One phenylalanine on a strand of the target lies under three side chains of the binder at once. Around it are other greasy residues, and around those a rim of charged ones. The target is an ABC transporter ATP-binding protein from Gammaproteobacteria, and the sequence shown may be only one of its domains. The binder is a nanobody, a single antibody domain that makes most of its contacts through three loops, CDR1 to CDR3.

Target: MRFLISPFVGAGKIKFGMTPDQVRLLLGEVFDSFKRTEEYVFPCDYFENLGVFAYYNASGVLEAIEFTEPAVPEFEEMDLLKIHFKDLITYLSDKDKDLEVESDSLTSHVLGIGAYAPDADDNTSLPAESIIVFENGYYD
Starting nanobody: EVQLVESGGGLVQAGESLRLSCAASGSDRSFNFMGWYRQPPGKQREGVAAITASGIELYAESVKGRFAISKANAKNTVYLQMNSLRPEDTAVYYCKVLLRGVIYWGQGTQVTVSS

Predicted starting complex, target first:
């Protein structure tokens, strides 16, 4: 499924601020619900067949979306899970001069986009394993 | 080809602990998702705990605070520490991994918790 990223708005038909029921209505009924280690309040929903994790904040609304294959997170018509991690760094650096780059990840606070590439220390020619998009202030 | 080797199941009394392990082999790449599911007697398989590619730990509500998932970085091995076990935790526990959109399941290991 294609998820067109709109920075700080959402991806595809799901938007930050939606409730779990609203997201489930849009993505379908096949999901596993989990809790993150920090809070007792709301689930993380894993839509396995779509490759989507929906993360809800303490108020019970969508604050971040994480994509893995087979999801297609697109930004400016580029599938961010298909390009090499080194090319993703270059691409996002052109759009965010303050792009945070670690040995195995990147984060753009300007675009609300992050990527995780656990094998990048060994080979930056591999794509990222996941893309996260997040609401403004998610990492504050 | 990806292969999963599960271990650590058994019979224990309520309140005791077990540690499950799942070693994944046959890939040079890190898995997008490594986790544990369980099938209680006469019920559908349900998620228990998982670690995402970004290192986020996920738990079912029924096990949060009692179970802890962890990953060994060098070997694509995931562990499930199960503390304060209850009779309702009795199930066949399955390792599950996701690599590049493909799902792999272990054969399952029995956990039985007697009162």
């Amino acid at each position: 499924m294609r998820f067109l990223i709109s920075p700080f708005v959402g991806a595809g038909k799901i938007k930050f601020g939606m409730t779990p029921d609203q997201v489930r209505l849009l993505l379908g009924e096949v999901f596993d619900s989990f809790k993150r280690t920090e809070e007792y309040v709301f689930p993380c929903d894993y839509f396995e067949n779509l490759g989507v994790f929906a993360y809800y904040n303490a108020s019970g609304v969508l604050e971040a979306i994480e994509f893995t294959e087979p999801a297609v997170p697109e930004f400016e018509e580029m599938d961010l899970l298909k390009i090499h991690f080194k090319d993703l760094i270059t691409y996002l650096s052109d759009k965010d001069k303050d792009l945070e780059v670690e040995s195995d990840s990147l984060t753009s606070h300007v675009l609300g986009i992050g990527a995780y590439a656990p094998d990048a220390d060994d080979n930056t020619s591999l794509p990222a394993e996941s893309i996260i998009v997040f609401e403004n202030g998610y990492y504050d | 080809e990806v292969q999963l080797v599960e271990s650590g199941g058994g019979l224990v009394q309520a309140g005791e602990s077990l540690r499950l392990s799942c070693a994944a082999s046959g890939s040079d790449r890190s898995f997008n998702f490594m986790g544990w599911y369980r099938q209680p007697p006469g019920k559908q398989r349900e998620g228990v705990a998982a670690i995402t590619a970004s290192g986020i730990e996920l738990y079912a509500e029924s096990v949060k605070g009692r179970f802890a998932i962890s990953k060994a970085n060098a070997k694509n091995t995931v562990y499930l520490q199960m503390n304060s076990l209850r009779p309702e935790d009795t199930a066949v526990y399955y390792c599950k991994v996701l690599l590049r959109g493909v799902i792999y399941w272990g054969q399952g290991t029995q956990v039985t918790v007697s009162s």

Both chains are numbered sequentially from their first residue. The phenylalanine is target Phe53, and in the starting model binder Phe33, Thr52 and Leu58 all pack on it. At the rim, binder Lys96 pairs with target Glu48, Arg100 with Glu69, and Ser30 hydrogen-bonds to Asp119. Nothing here comes from a lab: the structures are computed, and each effect is called from how a structure prediction model rates the interface. Each design is compared with the parent, the best design so far.

## Design 1: position 98

Does Leu98 to Ile reduce binding to the target?

Prediction: No, it increases it, and this design becomes the new parent. Position 98 is in CDR3. Leu98 only grazes target Tyr46 and Thr68, while Ile98 packs properly on Tyr46. Elsewhere, binder Leu58 picks up target Arg36. The likely reason is a better fit between two nonpolar surfaces, since Leu and Ile are equal in size and differ only in shape.

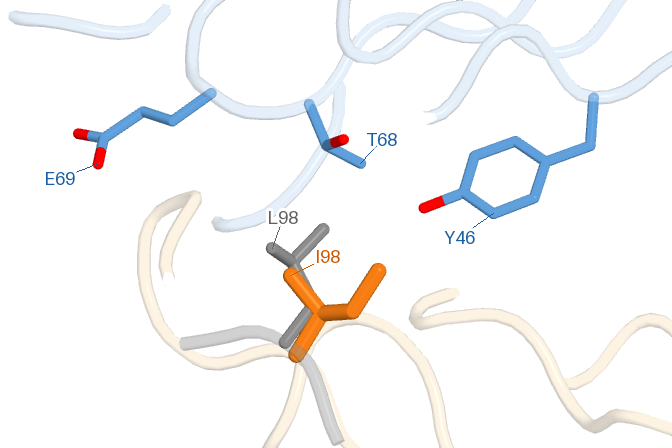
Leu98 to Ile beside target Tyr46, Thr68 and Glu69, with the old side chain gray, the new one orange and the target's residues blue. The close-ups each come from a single predicted structure, whose polar contacts are dashed; a bond that most other predictions lack is treated as absent in the text.

## Design 2: positions 30 and 58

Would Ser30 to Lys with Leu58 to Ile be a gain or a loss for binding to the target?

Prediction: A loss, and a large one, so the parent stays. In the parent, Ser30 (CDR1) packs on target Pro118 and hydrogen-bonds to Asp119, through both its backbone and its side chain. Leu58 (CDR2) packs on Phe34, Arg36, Cys44 and Phe53. With both replacements the model no longer settles on a way to dock. Lys30 has a charge that should suit Asp119, so charge alone doesn't explain the result, and the pair can't be separated.

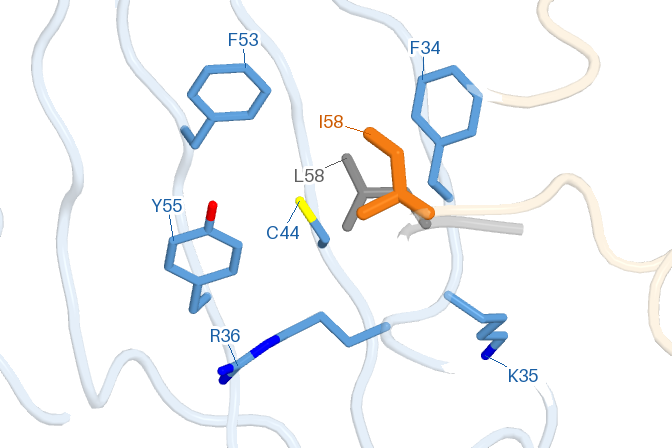
Leu58 to Ile beside target Phe34, Lys35, Arg36, Cys44, Phe53 and Tyr55.

## Design 3: positions 58 and 59

Rate Leu58 to Phe with Tyr59 to Lys: helps, hurts, or neutral?

Prediction: Hurts, by a wide margin, and the parent is kept. Leu58 fills the greasy patch around target Phe53. Its CDR2 neighbor Tyr59 pairs backbone to backbone with target Lys35 and packs on Thr37. The new version has no dependable docked model. One probable factor is that Lys59 brings a positive charge close to target Lys35, though Phe58 may be just as responsible.

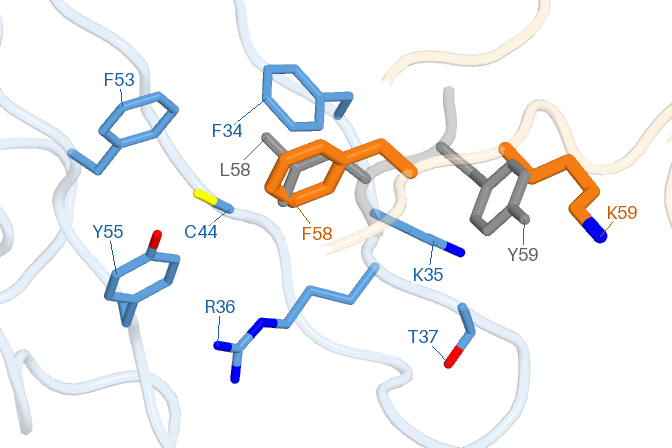
Leu58 to Phe and Tyr59 to Lys beside target Phe34, Lys35, Arg36, Thr37, Cys44, Phe53 and Tyr55.

## Design 4: positions 32 and 52

Claim: the Asn32 to Arg, Thr52 to Phe variant is a better binder than the parent. Agree or disagree?

Prediction: Disagree; it binds far worse, and the parent is unchanged. Asn32 (CDR1) packs on target Thr68, and Thr52 (CDR2) packs on Phe53. Neither contact can be traced afterward, because the predicted placement falls apart. Both new side chains are much larger than the old ones, so crowding is a reasonable guess, but not one that can be pinned on either position.

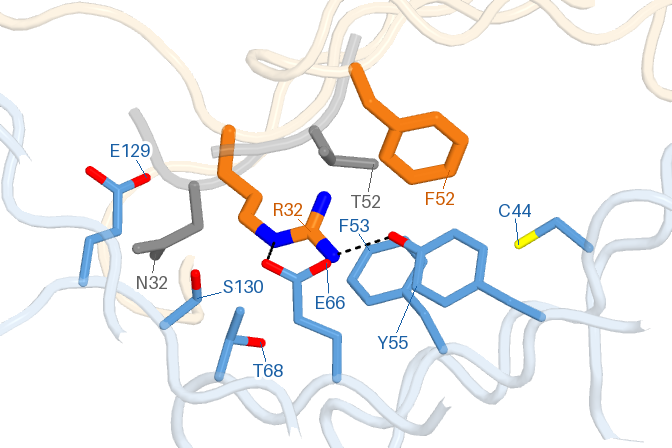
Asn32 to Arg and Thr52 to Phe beside target Cys44, Phe53, Tyr55, Glu66, Thr68, Glu129 and Ser130.

## Design 5: positions 33 and 96

Would it be possible for you to tell me how binding shifts, if at all, when Phe33 becomes Gln and Lys96 becomes Leu?

Prediction: It shifts sharply downward, and the parent stays in place. Phe33 (CDR1) packs on target Tyr46 and Phe53, and Lys96 (CDR3) forms a salt bridge with Glu48. The replacements put a polar group where a greasy one was and a greasy one where a charge was. That double mismatch probably explains why the model finds no reliable pose, though the shares are unknown.

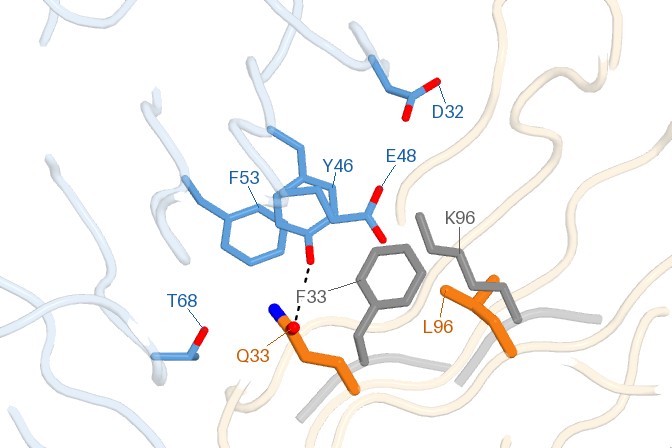
Phe33 to Gln and Lys96 to Leu beside target Asp32, Tyr46, Glu48, Phe53 and Thr68.

## Design 6: positions 58 and 59 again

Does Leu58 to Glu with Tyr59 to His compromise binding relative to the parent?

Prediction: Yes, it compromises it severely, and the parent remains. The contacts at stake are those of design 3: Leu58 on Phe34, Arg36, Cys44 and Phe53, and Tyr59 on Lys35 and Thr37. Again no trustworthy docking is predicted. Glu58 likely suffers from placing a charge against target Phe34 and Phe53, but His59 changes at the same time.

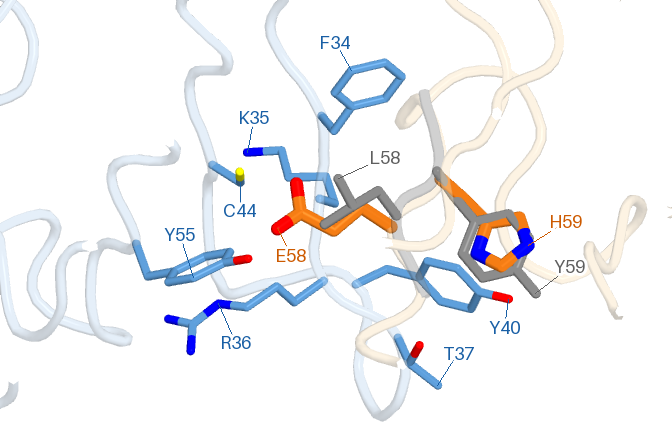
Leu58 to Glu and Tyr59 to His, laid onto the parent's pose, beside target Phe34, Lys35, Arg36, Thr37, Tyr40, Cys44 and Tyr55.

## Design 7: positions 52 and 57

Does Thr52 to Tyr with Glu57 to Asp reduce binding to the target?

Prediction: Yes, it reduces it greatly, so the parent holds its place. Thr52 packs on target Phe53, while Glu57, also in CDR2, pairs backbone to backbone with Thr37. The model can't place the altered binder with any certainty. Tyr52 is far bulkier than Thr, whereas Asp57 keeps the charge and is only slightly shorter, so bulk at 52 is the likelier problem. This design alone can't prove it.

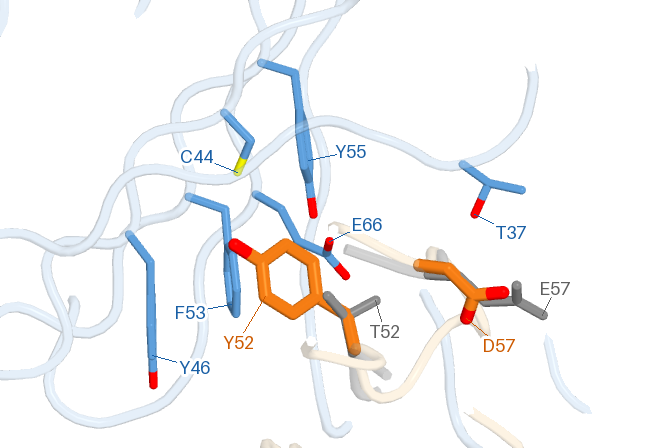
Thr52 to Tyr and Glu57 to Asp, laid onto the parent's pose, beside target Thr37, Cys44, Tyr46, Phe53, Tyr55 and Glu66.

## Design 8: positions 30 and 33

Would Ser30 to Asn with Phe33 to Leu be a gain or a loss for binding to the target?

Prediction: A loss, again a large one, and the parent stands. This time a docked model survives. Leu33 still packs on target Tyr46 and Phe53, but Asn30 merely brushes Pro118, Asp119 and Glu129, without Ser30's hydrogen bonds to Asp119. Binder Glu61 gains a salt bridge with Lys35, and Tyr59 lets go of Thr37. The lost hydrogen bonds are the clearest candidate cause, though Leu33 isn't cleared.

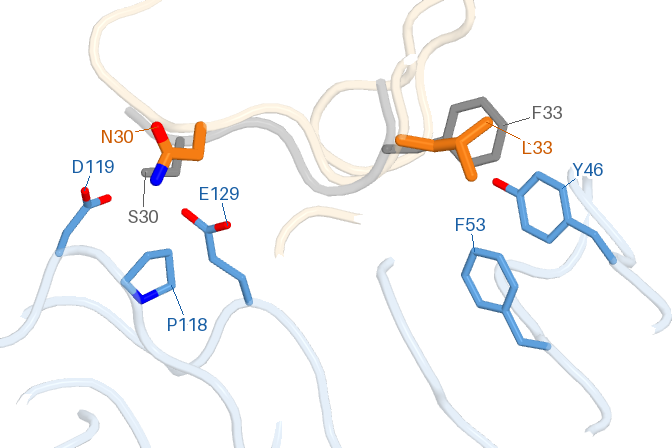
Ser30 to Asn and Phe33 to Leu beside target Tyr46, Phe53, Pro118, Asp119 and Glu129.

## Design 9: positions 32 and 53

Rate Asn32 to Ile with Ala53 to Gly: helps, hurts, or neutral?

Prediction: Hurts, plainly but less drastically, and the parent is retained. Ile32 keeps the contact with target Thr68 and adds Glu129. In CDR2, Ala53 packs on Tyr116, while Gly53 reaches that residue only through a backbone hydrogen bond. A greasy side chain against acidic Glu129 is a poor match, which may account for part of the loss; the missing methyl group at 53 may account for the rest.

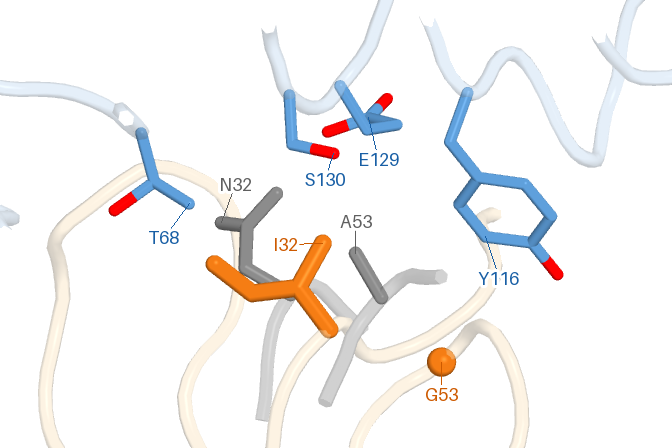
Asn32 to Ile and Ala53 to Gly beside target Thr68, Tyr116, Glu129 and Ser130.

## Design 10: position 57

Claim: the Glu57 to Leu variant is a better binder than the parent. Agree or disagree?

Prediction: Disagree; it's about equal, so the parent isn't replaced. The one contact here, a backbone-to-backbone hydrogen bond with target Thr37, is the same before and after. Since the side chain takes no part in it, swapping a charged group for a greasy one probably matters little.

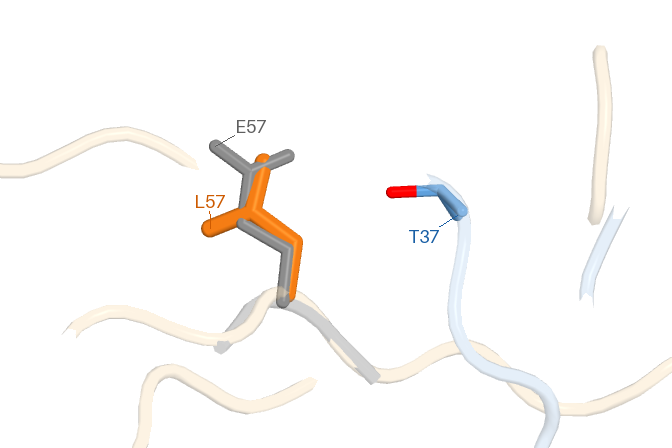
Glu57 to Leu beside target Thr37.

## Design 11: positions 52 and 57 again

Would it be possible for you to tell me how binding shifts, if at all, when Thr52 becomes Pro and Glu57 becomes Leu?

Prediction: It shifts upward, and this design becomes the parent. Leu57 alone was neutral, so the gain most likely comes from Pro52 or from the two together. Pro52 still packs on target Phe53, perhaps more favorably because it is compact and less polar than Thr. The contact list doesn't fully explain the gain: binder Ser54 adds a backbone hydrogen bond to Glu66, but Asn32 loses Thr68, Ile98 loses Tyr46, and Arg100 no longer packs on Glu69.

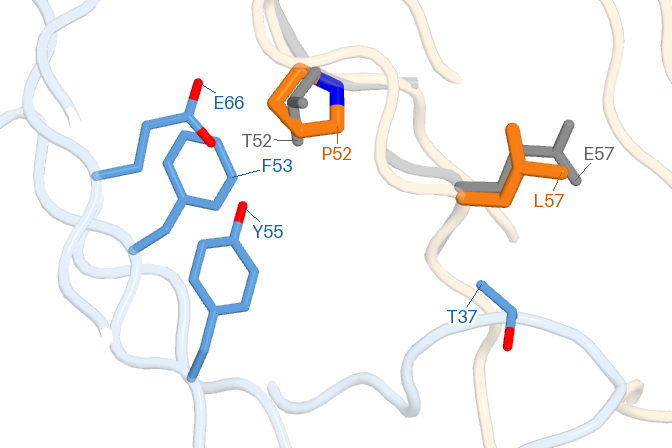
Thr52 to Pro and Glu57 to Leu beside target Thr37, Phe53, Tyr55 and Glu66.

## Design 12: positions 30 and 33 again

Does Ser30 to Arg with Phe33 to Arg compromise binding relative to the parent?

Prediction: Yes, it compromises it badly, and the parent stays. Ser30's contacts with target Pro118 and Asp119, and Phe33's with Tyr46 and Phe53, give way to a model with no settled arrangement. Arg33 would set a positive charge against a greasy, aromatic patch, a likely contributor. Arg30 has a charge suited to Asp119, yet that isn't enough to rescue the pair.

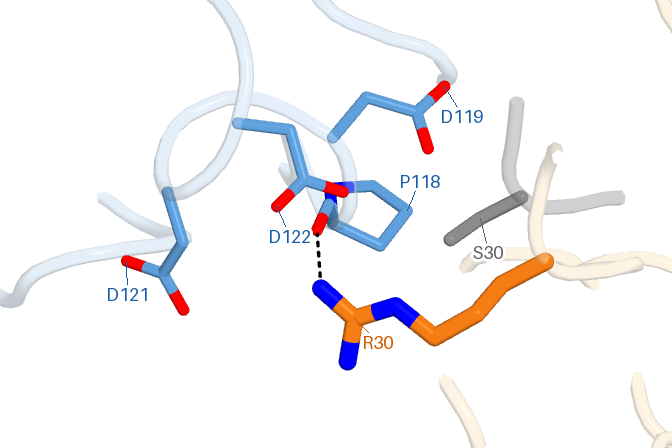
Ser30 to Arg beside target Pro118, Asp119, Asp121 and Asp122.

## Design 13: positions 32 and 33

Does Asn32 to Ser with Phe33 to Met reduce binding to the target?

Prediction: No, it increases it, and the parent is now this design. Met33 keeps Phe33's packing on target Tyr46 and Phe53, as a sizable nonpolar side chain plausibly can. Ser32 packs on Thr68, where Asn32 had packed on Glu129. Nearby, Pro52 adds Glu66 and Ile98 regains Tyr46, while Arg29 gives up a salt bridge with Asp119. Which replacement helps more is unresolved.

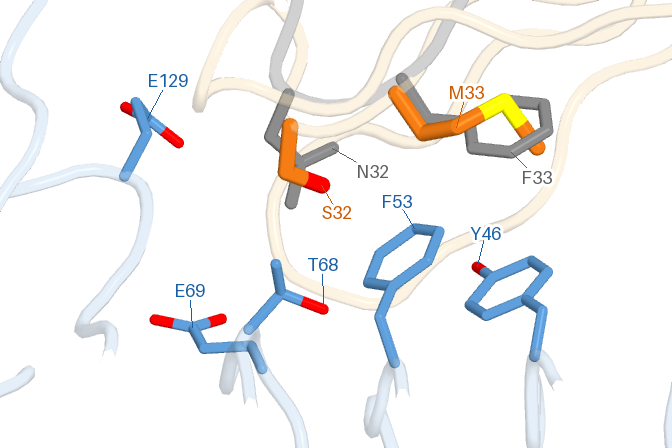
Asn32 to Ser and Phe33 to Met beside target Tyr46, Phe53, Thr68, Glu69 and Glu129.

## Design 14: positions 31 and 98

Would Phe31 to Ala with Ile98 to Val be a gain or a loss for binding to the target?

Prediction: A gain, and this design takes over as the parent. The edited positions don't show why. Residue 31 (CDR1) has no steady target contact either way, and the smaller Val98 just skims Tyr46, where Ile98 packed on Tyr46 and Glu48. The improvement may instead come from charge pairing elsewhere, as binder Arg29 and Lys75 both form salt bridges with target Asp119.

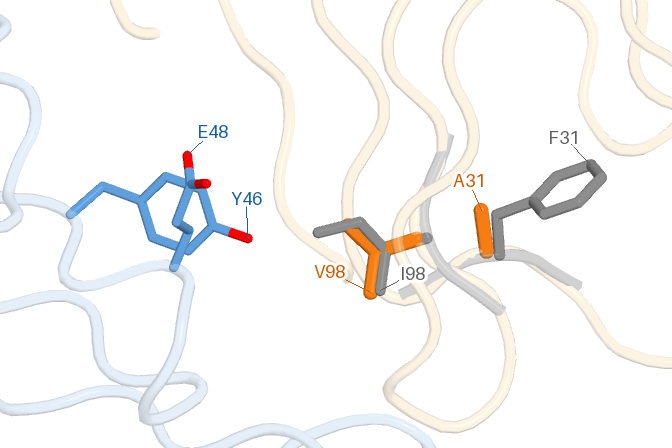
Phe31 to Ala and Ile98 to Val beside target Tyr46 and Glu48.

## Design 15: positions 30 and 53

Rate Ser30 to Asn with Ala53 to Arg: helps, hurts, or neutral?

Prediction: Hurts, and heavily, so the parent is kept. Arg53 packs on target Glu129 as Ala53 did and adds a salt bridge to it, but Arg29 loses its own salt bridge with Glu129 and its packing on Leu126. Asn30 barely meets Glu129 and lacks Ser30's bonds to Asp119. Lys96 gains Asp32, Arg100 packs on Glu69, and Pro52 drops Glu66. One charge pair seems merely to replace another, while Ser30's hydrogen bonds go unreplaced.

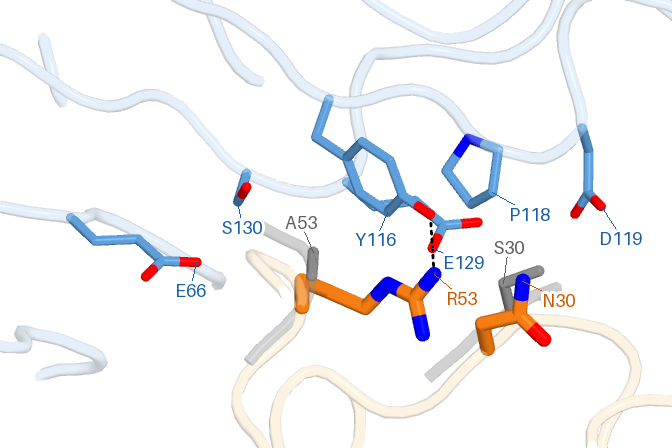
Ser30 to Asn and Ala53 to Arg beside target Glu66, Tyr116, Pro118, Asp119, Glu129 and Ser130.

## What this target wants

The overall best is design 14, predicted to be far better than the starting nanobody. It carries Ala31, Ser32, Met33, Pro52, Leu57 and Val98.

Final nanobody: EVQLVESGGGLVQAGESLRLSCAASGSDRSASMMGWYRQPPGKQREGVAAIPASGILLYAESVKGRFAISKANAKNTVYLQMNSLRPEDTAVYYCKVVLRGVIYWGQGTQVTVSS

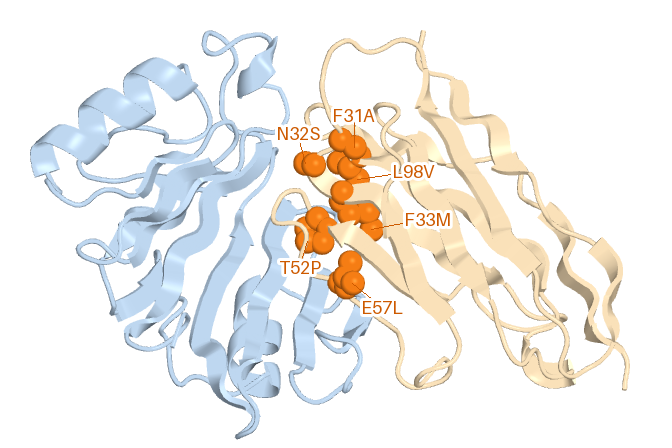
The whole final complex, target pale blue and binder pale orange, with side chains that differ from the start as orange spheres.

The predictions favor a greasy center. Position 58 wants Leu, against target Phe34, Cys44 and Phe53: Ile, Phe and Glu there all came with large losses, though never alone. Position 33 wants a sizable nonpolar side chain, Phe or Met, against Tyr46 and Phe53. Gln and Arg fared badly, and Leu remains unclear. Position 52 favors compact Pro, while bulky Phe and Tyr appeared only in failures.

Around that center, small or polar residues do best. Ser30 is worth keeping for Asp119, since Lys, Arg and Asn all came with large losses, always beside another replacement. Ser suits position 32 and Ala suits 53. Tyr59 is best left alone, as Lys and His both appeared in failed pairs. Position 57 tolerates Leu, and 98 accepts Ile or Val.

At the rim, positive side chains match the target's acids: Arg29 with Asp119 and Glu129, Lys96 with Glu48, and Arg100 with Glu69. The things to avoid are charge in the greasy center, bulk at 52, and the assumption that a new positive charge near an acid must help.